Nanobody swaps against a DUF721 domain-containing protein

The target is a DUF721 domain-containing protein from unclassified Acidobacteriota.

Target sequence: MMPIDPAVRSLIAAFRKSPRWDGELDLQLLQRLWPVLVGPELAGATSVVAVHGSRVVVNVPDQIWRKQLIRIRPQLLARMNEPWATPWITEIAFTYEN

Starting nanobody, numbered sequentially rather than by an antibody scheme: QVQLQESGGGLVQPGGSLRLSCAASGFTISNQDMNWVRQAPEKGLEWVSAIIGPGDSKYYKDSVKGRFTVSRDNAKNTLYLQMNSLKPEDAAQYYCAKLFVIGNRIYFYRGQGTQVTVSS

This is the structural model for those sequences.
């Protein structure tokens, strides 16, 4: 429910302009933001596990969680792009272990 | 205003049965993806069962398959979980839940829950 703090958005924008910023830092930042982006209930059951270019991989507990998240993928994609000055995520994949 | 209200929990002996109800208000449950989840003390939230969209496809965690049945009554706007052959490991606070998107925000909403206790 909480919006991203404007001060946090400004810091993210500043860090992404650094020549040292890379995809591993995008992953770590997404992981730290995850509870704010999707709320504590969903964040407690899921996790961001990888970033490959513009593709973000989210681990979920099972196939049923995956099916439900796929149904809201466009909204989840929009939400995940909100912290960044320029949207960059174009794909979300969901994984689970049997 | 969305509300989910669980009821029907209680104390049963191993092998007993309970029927949980989840009365929904503020939205219509027909054709919606609805879930039963549970949480035992000091454990994470565990998915138990789901009834999915149009067609009412039903899904269960392997450990409850054959013992639990999810259903809904669209006229009463109520979701049910019939629990048979209850085991001590089924003891938990049970919640009905739905993934909502409101504006640009995502909520995994659940009610206050109802307690199921299986006597030792």
């Amino acid at each position: 429910m909480m919006p991203i703090d404007p001060a946090v958005r400004s810091l993210i924008a500043a860090f992404r302009k650094s020549p040292r910023w890379d995809g591993e830092l995008d992953l770590q930042l997404l992981q730290r933001l995850w509870p704010v982006l999707v709320g504590p209930e969903l964040a407690g059951a899921t996790s961001v596990v990888a970033v490959h270019g513009s593709r973000v991989v989210v681990n979920v507990p099972d196939q049923i969680w995956r099916k439900q998240l796929i149904r809201i993928r466009p909204q989840l994609l929009a939400r995940m792009n909100e912290p960044w000055a320029t949207p960059w995520i174009t794909e979300i994949a969901f994984t689970y272990e049997n | 205003q969305v509300q989910l209200q669980e009821s029907g929990g209680g104390l049963v002996q191993p092998g007993g049965s309970l029927r949980l109800s989840c009365a929904a208000s503020g939205f219509t449950i027909s054709n919606q993806d609805m879930n039963w989840v549970r949480q035992a003390p000091e454990k994470g939230l565990e998915w138990v069962s789901a009834i999915i969209g149009p067609g009412d496809s039903k899904y269960y965690k392997d450990s409850v398959k054959g013992r639990f049945t999810v259903s809904r009554d669209n006229a009463k706007n109520t979701l049910y979980l019939q629990m048979n052959s209850l085991k001590p490991e089924d003891a938990a606070q049970y919640y009905c839940a739905k993934l909502f998107v409101i504006g640009n925000r995502i909520y995994f909403y659940r009610g206050q829950g109802t307690q199921v206790t299986v006597s030792s």

Every structure and binding effect here is a computer prediction, not a measurement.

1. The first variant swaps the nanobody's asparagine 35 to threonine and arginine 105 to phenylalanine. Predicted affinity falls relative to the starting design. Originally, Asn35 in CDR1 hydrogen-bonds to target Gln68, while Arg105 in CDR3 forms a salt bridge with target Glu82 and lies against the like-charged Arg79. The variant has no reliably modelled complex, so the loss of either polar contact is only a possible cause.

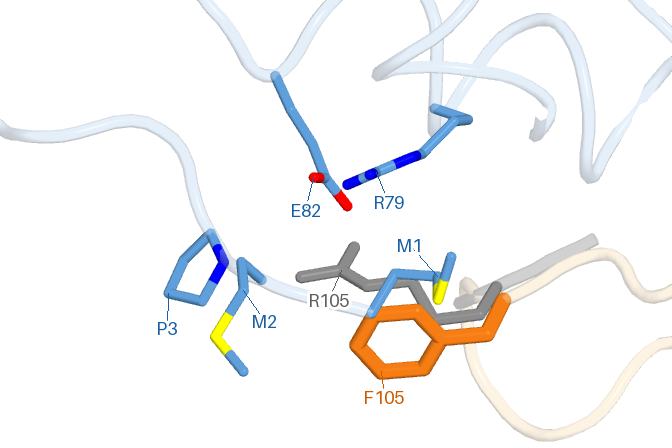
Arginine 105 to phenylalanine, with the old side chain in gray, the new one in orange, and target residues including Arg79 and Glu82 in blue. In every panel, a dashed line is a polar contact in that particular model; the text counts only contacts that most of the models share.

2. Swapping tyrosine 59 to phenylalanine and isoleucine 106 to tyrosine gives a poorer predicted binder than the start. Tyr59 in CDR2 rests on target Ile64 and hydrogen-bonds to Lys67, and Ile106 in CDR3 sits against target Ile72 and Leu76. The new pose is uncertain, but a missing hydroxyl at 59 or a bulky ring at 106 could each be responsible.

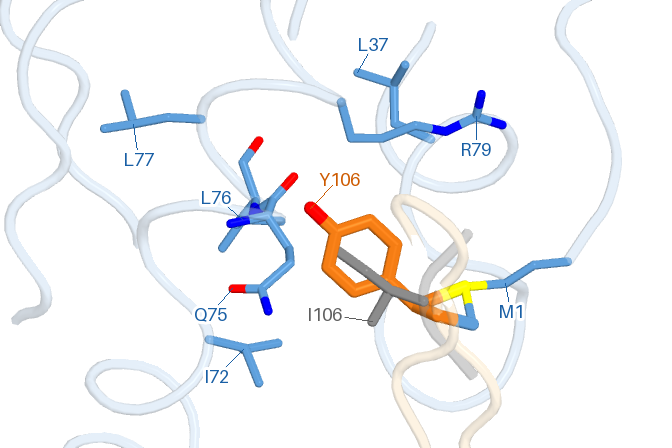
Isoleucine 106 to tyrosine, near target Ile72, Gln75, Leu76 and Arg79.

3. With valine 101 to isoleucine and isoleucine 106 to leucine, both in CDR3, predicted binding is reduced. In the starting design, Val101 touches target Ile72 and Gln75, sharing Ile72 with the binder's Ile106. Both swaps stay hydrophobic, which suggests a problem of shape, although the new contacts cannot be placed.

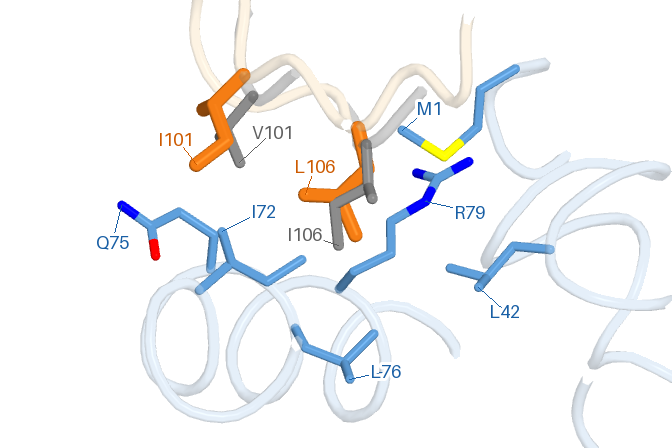
Valine 101 to isoleucine and isoleucine 106 to leucine, beside target Ile72, Gln75 and Leu76.

4. Next come aspartate 33 to asparagine and tyrosine 107 to threonine, and the result is a predicted loss. Asp33 in CDR1 lies against target Gln68 and forms a salt bridge with Arg71, while Tyr107 in CDR3 contacts target Met1. No dependable pose emerges. Neutralizing the aspartate is a plausible cost, but so is removing the ring.

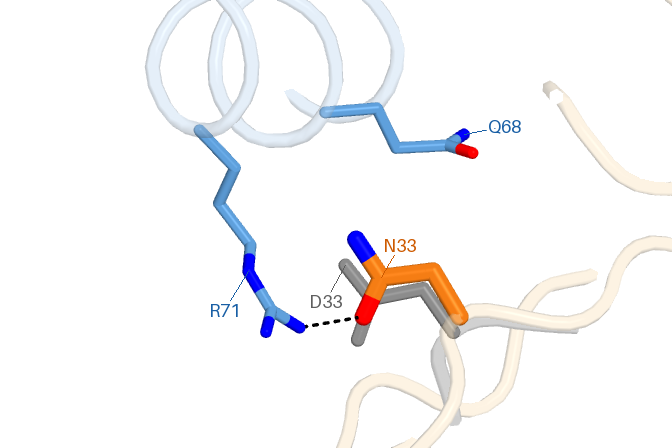
Aspartate 33 to asparagine, with target Gln68 and Arg71.

5. Isoleucine 106 to leucine is now tried alone. Predicted affinity falls, and the starting design remains the current lead. Leucine has the same size as isoleucine but branches one carbon farther out, so the surface of target Ile72 and Leu76 may prefer isoleucine's shape. That is an inference, since this variant also lacks a trustworthy pose.

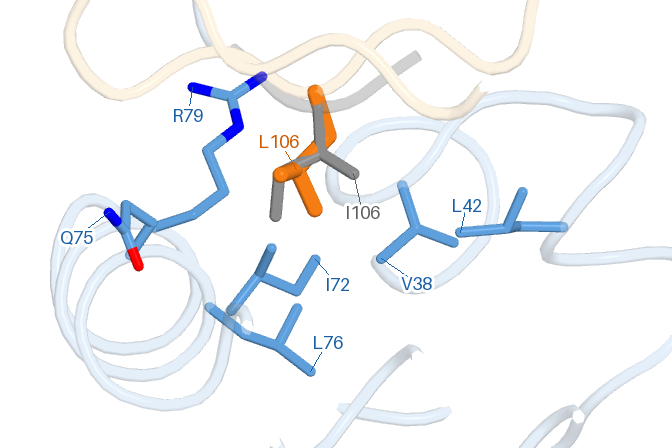
Isoleucine 106 to leucine, among target Val38, Leu42, Ile72 and Leu76.

6. This variant combines asparagine 31 to aspartate, isoleucine 52 to tryptophan and arginine 105 to methionine. Predicted binding is improved, and it becomes the current lead. In CDR2, Ile52 touches only target Gln68, whereas Trp52 spreads across Lys67, Gln68 and Arg71. Met105 gives up the salt bridge to target Glu82, but removes a positive charge beside Arg79 and settles against target Met1 and Met2. Binder Asp33 also gains a hydrogen bond to target Gln68. Position 31 in CDR1 makes no lasting contact either way, so the other swaps look more influential, though none is isolated.

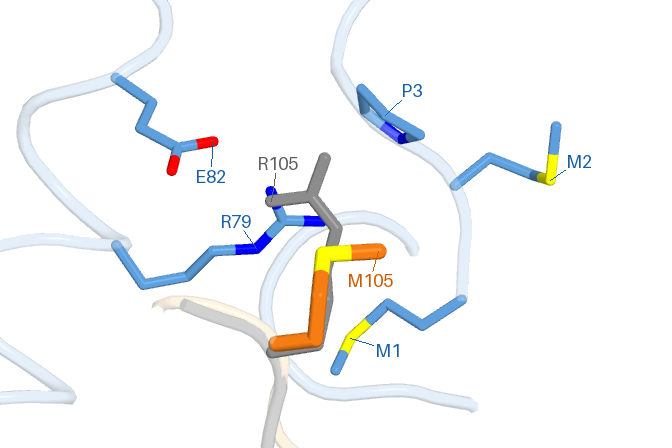
Arginine 105 to methionine, with target Met1, Met2, Pro3, Arg79 and Glu82.

7. Proline 54 to aspartate, in CDR2, brings a predicted gain and is carried forward into the current lead. The proline has no stable partner, while Asp54 forms a salt bridge with target Arg71, which already pairs with binder Asp33. This added charge pairing probably explains the gain. Elsewhere, binder Lys61 pairs with target Asp62, and binder Tyr59 and Leu99 reach target Lys67 and Leu42, respectively. In exchange, the binder loses hydrogen bonds from Asp33 to target Gln68 and from the Gly53 backbone to target Arg71, and its Val101 leaves target Ile72.

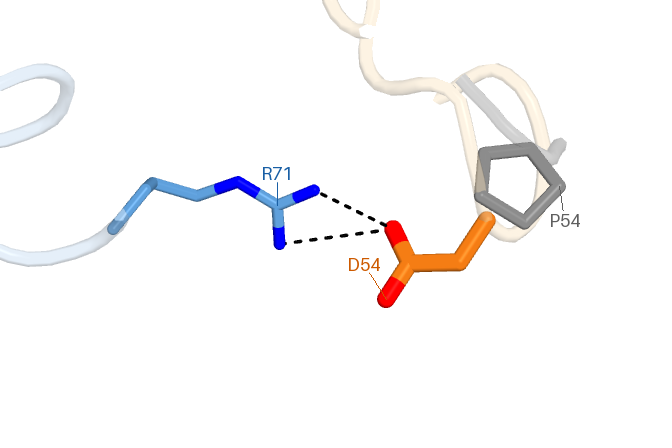
Proline 54 to aspartate, beside target Arg71.

8. On swapping aspartate 33 to glutamine, predicted affinity falls sharply against the current lead. Glutamine is longer and neutral, so it cannot reproduce the salt bridge with target Arg71. The complex is not reliably placed, but together with variant 4 this suggests that an amide is a poor substitute for the acid.

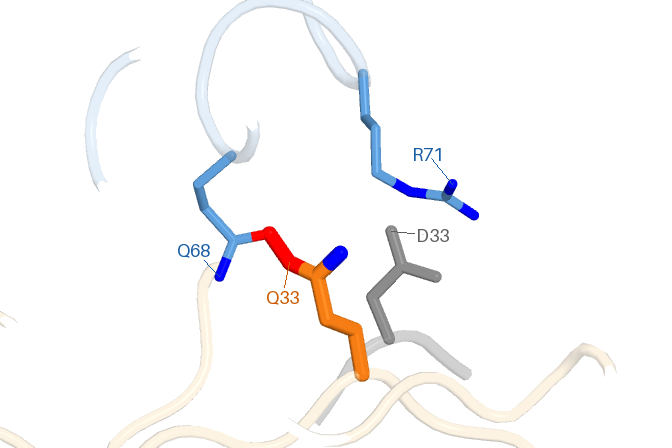
Aspartate 33 to glutamine, near target Gln68 and Arg71.

9. Glutamine 32 to serine is paired with aspartate 54 to proline, giving a much poorer predicted binder. Restoring proline removes the salt bridge from position 54 to target Arg71, and binder Lys61 loses its pairing with target Asp62 amid other packing shifts. Neither residue at CDR1 position 32 holds a target contact. That points toward position 54, though Ser32 could affect the loop indirectly.

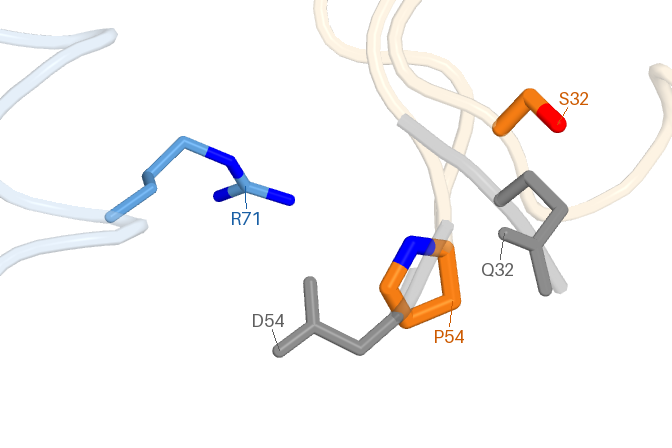
Glutamine 32 to serine and aspartate 54 to proline, with target Arg71.

10. Leucine 99 to serine, in CDR3, produces a large predicted loss. In the current lead, Leu99 nestles against target Leu42, Gln68 and Ile72. A small polar side chain would probably leave this mostly hydrophobic patch poorly covered, although there is no firm pose to confirm it.

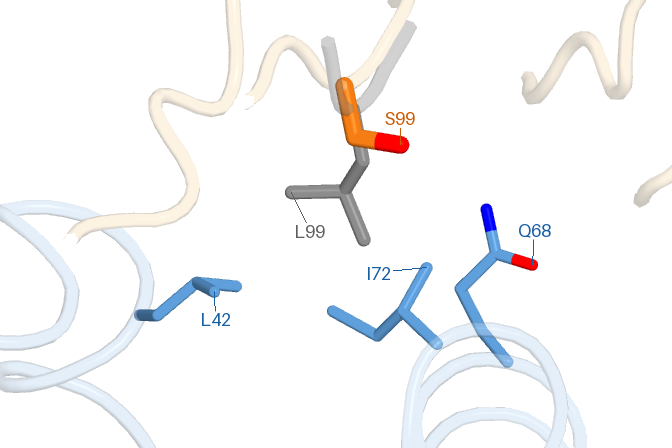
Leucine 99 to serine, overlaid on the current lead's pose with target Leu42, Gln68 and Ile72.

11. After a swap of asparagine 35 to tyrosine, predicted binding is greatly reduced. Asn35 hydrogen-bonds to target Gln68, and a large ring may not fit the space that this short amide occupies. Where the tyrosine would sit remains unresolved.

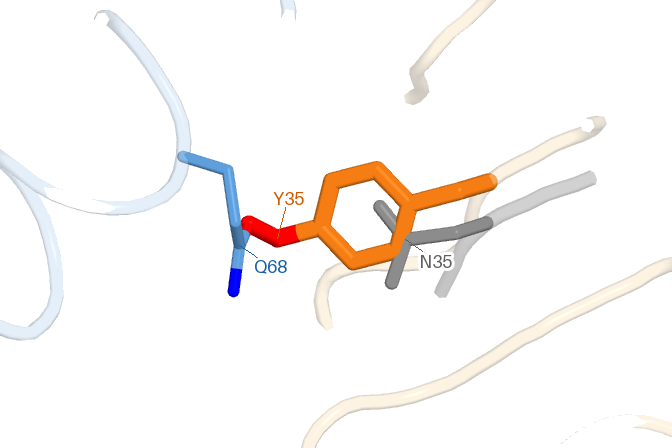
Asparagine 35 to tyrosine, beside target Gln68.

12. Here the swaps are tryptophan 52 to isoleucine, aspartate 54 to serine and methionine 105 to arginine. Predicted affinity falls steeply. Ile52 keeps target Gln68 but not Lys67 or Arg71, and Ser54 has no steady partner in place of the salt bridge. Arg105 trades methionine's contacts with target Met1, Met2 and Pro3 for a spot near the positive Arg79. Any of these could contribute.

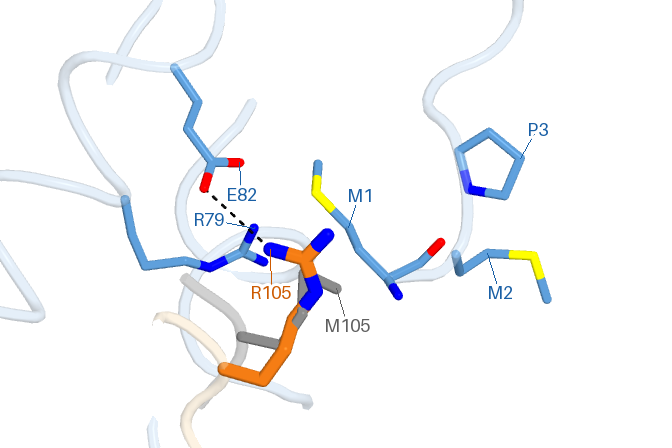
Methionine 105 to arginine, with target Met1, Met2, Pro3, Arg79 and Glu82.

13. Combining aspartate 54 to glycine, methionine 105 to phenylalanine and tyrosine 107 to valine makes a far poorer predicted binder. Gly54 offers target Arg71 no salt bridge, Phe105 lies against target Met2 and Arg79, and Val107 only grazes target Met1. Binder Trp52 also slips off target Gln68. The missing acid is a likely factor, but it cannot be separated from the CDR3 swaps.

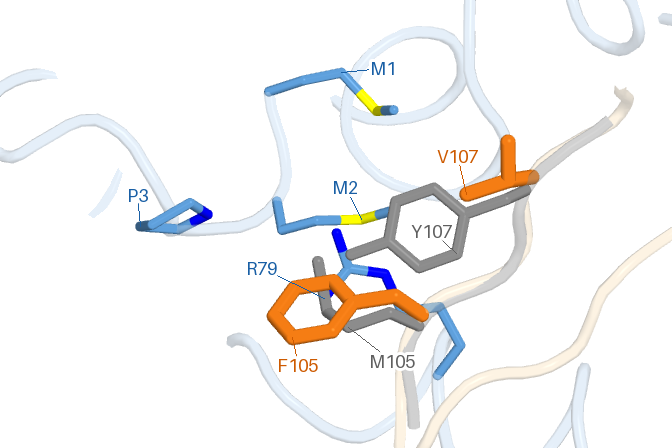
Methionine 105 to phenylalanine and tyrosine 107 to valine, near target Met1, Met2, Pro3 and Arg79.

14. Asparagine 35 to serine leads to a large predicted loss. Serine appears too short to keep the hydrogen bond to target Gln68, and the salt bridge between binder Lys61 and target Asp62 disappears too. With both smaller and larger replacements faring badly, asparagine seems to have a suitable size and polarity for this site.

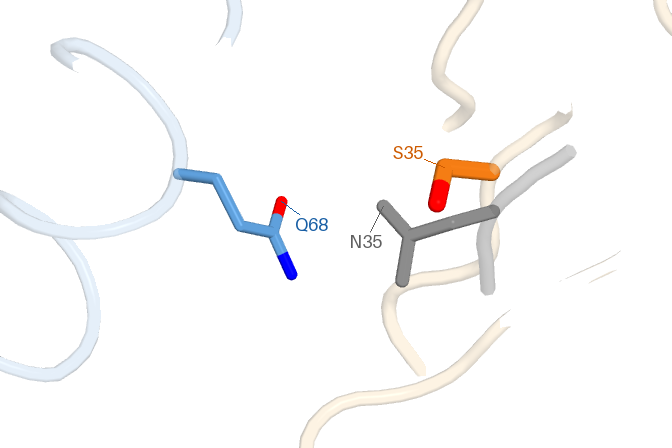
Asparagine 35 to serine, with target Gln68.

15. With aspartate 54 to tryptophan as the only swap, predicted binding is strongly reduced. The ring finds no lasting contact to replace the salt bridge with target Arg71, and binder Trp52 loses target Gln68. New contacts from binder Val101 to target Ile72 and binder Arg110 to target Glu41 do not compensate. Charge appears more useful than bulk at 54.

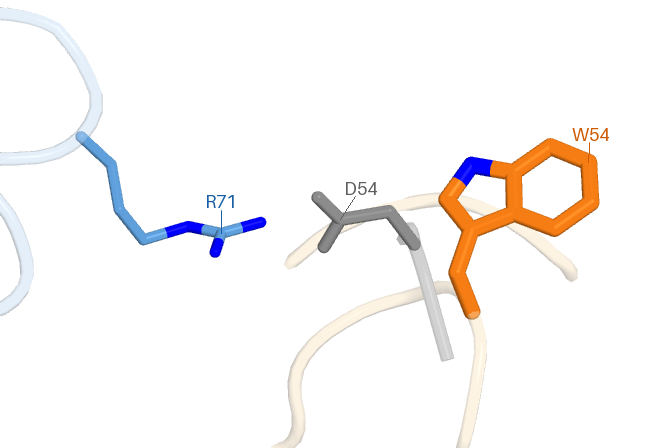
Aspartate 54 to tryptophan, near target Arg71.

16. This variant carries valine 101 to proline and methionine 105 to aspartate. Predicted affinity falls a long way. Pro101 still touches target Gln75, and Asp105 gains a salt bridge with target Arg79 while leaving Met1, Met2 and Pro3. The contacts alone do not settle the cause: the lost packing may outweigh the new charge pair, or proline may strain CDR3.

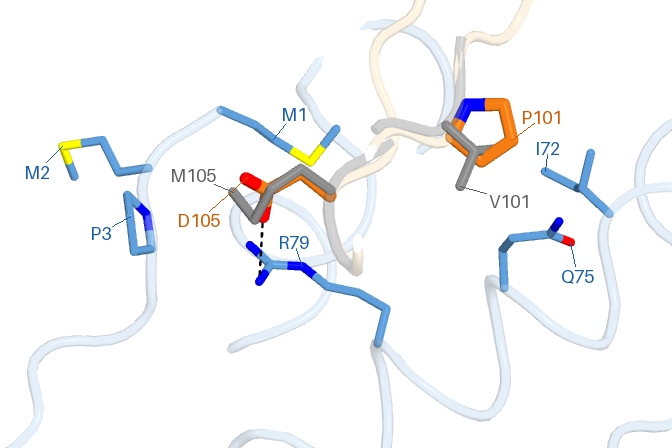
Valine 101 to proline and methionine 105 to aspartate, with target Met1, Met2, Pro3, Gln75 and Arg79.

17. Asparagine 104 to arginine and phenylalanine 108 to glutamate, both in CDR3, give a large predicted loss. In the current lead, Asn104 merely brushes target Ala78, Arg79 and Glu82, while Phe108 rests on target Glu41. Each swap could bring like charges together, at Arg79 and Glu41 respectively, but the pose is too uncertain to tell.

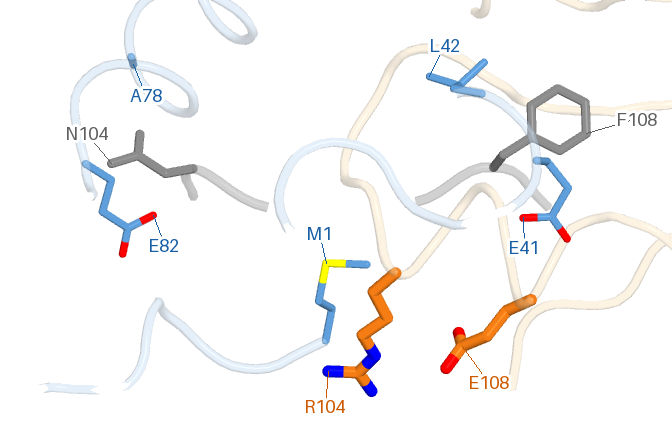
Asparagine 104 to arginine and phenylalanine 108 to glutamate, overlaid on the current lead's pose with target Glu41, Leu42, Ala78 and Glu82.

18. The same positions take the opposite charges, asparagine 104 to glutamate and phenylalanine 108 to lysine. Predicted binding is greatly reduced. Lys108 could in principle pair with target Glu41, yet no convincing complex results. Since both charge arrangements lose, removal of the Phe108 ring is a simpler explanation than repulsion, although position 104 changes both times as well.

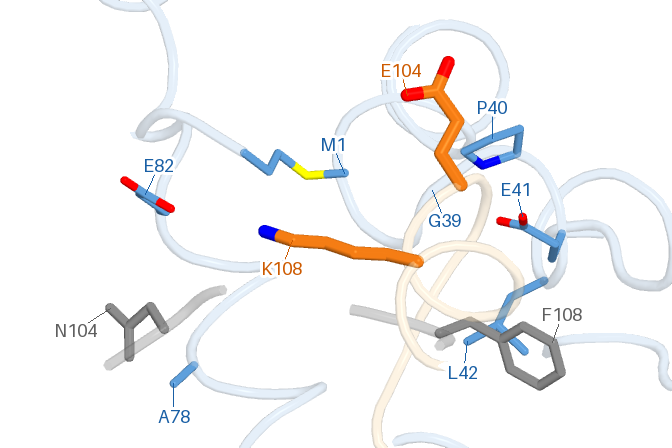
Asparagine 104 to glutamate and phenylalanine 108 to lysine, overlaid on the current lead's pose with target Glu41, Leu42, Ala78 and Glu82.

19. Tryptophan 52 to glutamine comes with methionine 105 to tyrosine. The variant is a far better predicted binder and becomes the current lead. Gln52 gives up tryptophan's contacts with target Lys67 and Gln68, but stays against Arg71 and adds a hydrogen bond to it. Tyr105 leaves target Met1 and Met2, keeps Pro3 and gains Arg79, whose positive side chain may suit an aromatic ring. Binder Ala50 and Tyr59 pick up target Gln68 and Ile64, respectively, while binder Leu99 loses target Leu42. Binder Asn35 loses its hydrogen bond to Gln68, so its value may lie partly in fit. Neither swap can take the credit alone.

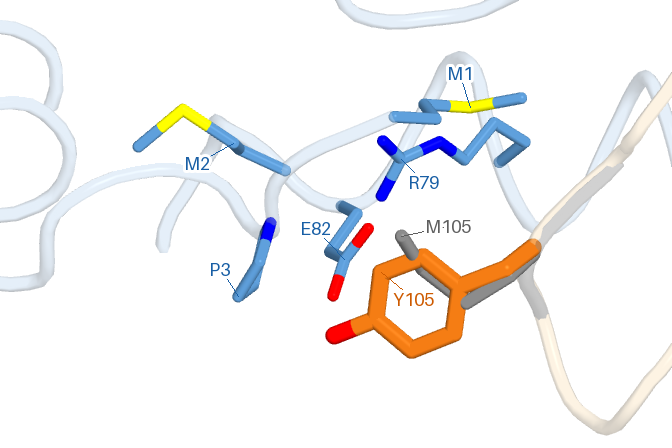
Methionine 105 to tyrosine, with target Met1, Met2, Pro3, Arg79 and Glu82.

Variant 19 is the best design overall, with predicted binding far above the start. Its net swaps are asparagine 31 to aspartate, isoleucine 52 to glutamine, proline 54 to aspartate and arginine 105 to tyrosine.

Final sequence: QVQLQESGGGLVQPGGSLRLSCAASGFTISDQDMNWVRQAPEKGLEWVSAIQGDGDSKYYKDSVKGRFTVSRDNAKNTLYLQMNSLKPEDAAQYYCAKLFVIGNYIYFYRGQGTQVTVSS

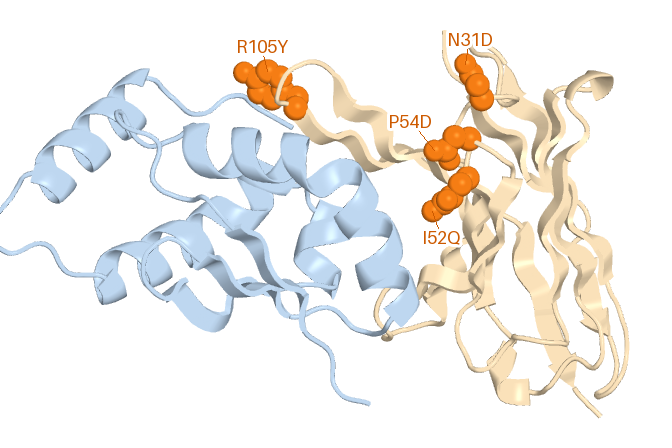
The whole final complex, with the target in pale blue, the binder in pale orange and the side chains that differ from the start as orange spheres.

Against this target, the predictions favor surrounding its Arg71 with acidic and polar side chains. Binder Asp33 and Asp54 supply salt bridges, each supported by a single-swap variant, and Gln52 adds a hydrogen bond. Near target Gln68, they favor keeping asparagine at 35.

They also favor closely fitted aliphatic residues in CDR3: Leu99 and Ile106 on the target's Ile72 and Leu76 patch and, less certainly, Val101 on Gln75. The best design puts Tyr105 against target Pro3 and Arg79, and Phe108 against target Glu41 and Leu42, although the evidence for both comes from combined swaps. Binder Trp47 and Tyr59 cover the region around target Ile64, and framework Lys61 pairs with target Asp62.

The predictions argue against removing either acid at 33 or 54, resizing Asn35, making position 99 small and polar, or even changing the branching at 106. More tentatively, they disfavor charged residues at 104, 105 and 108, even where a salt bridge looks available.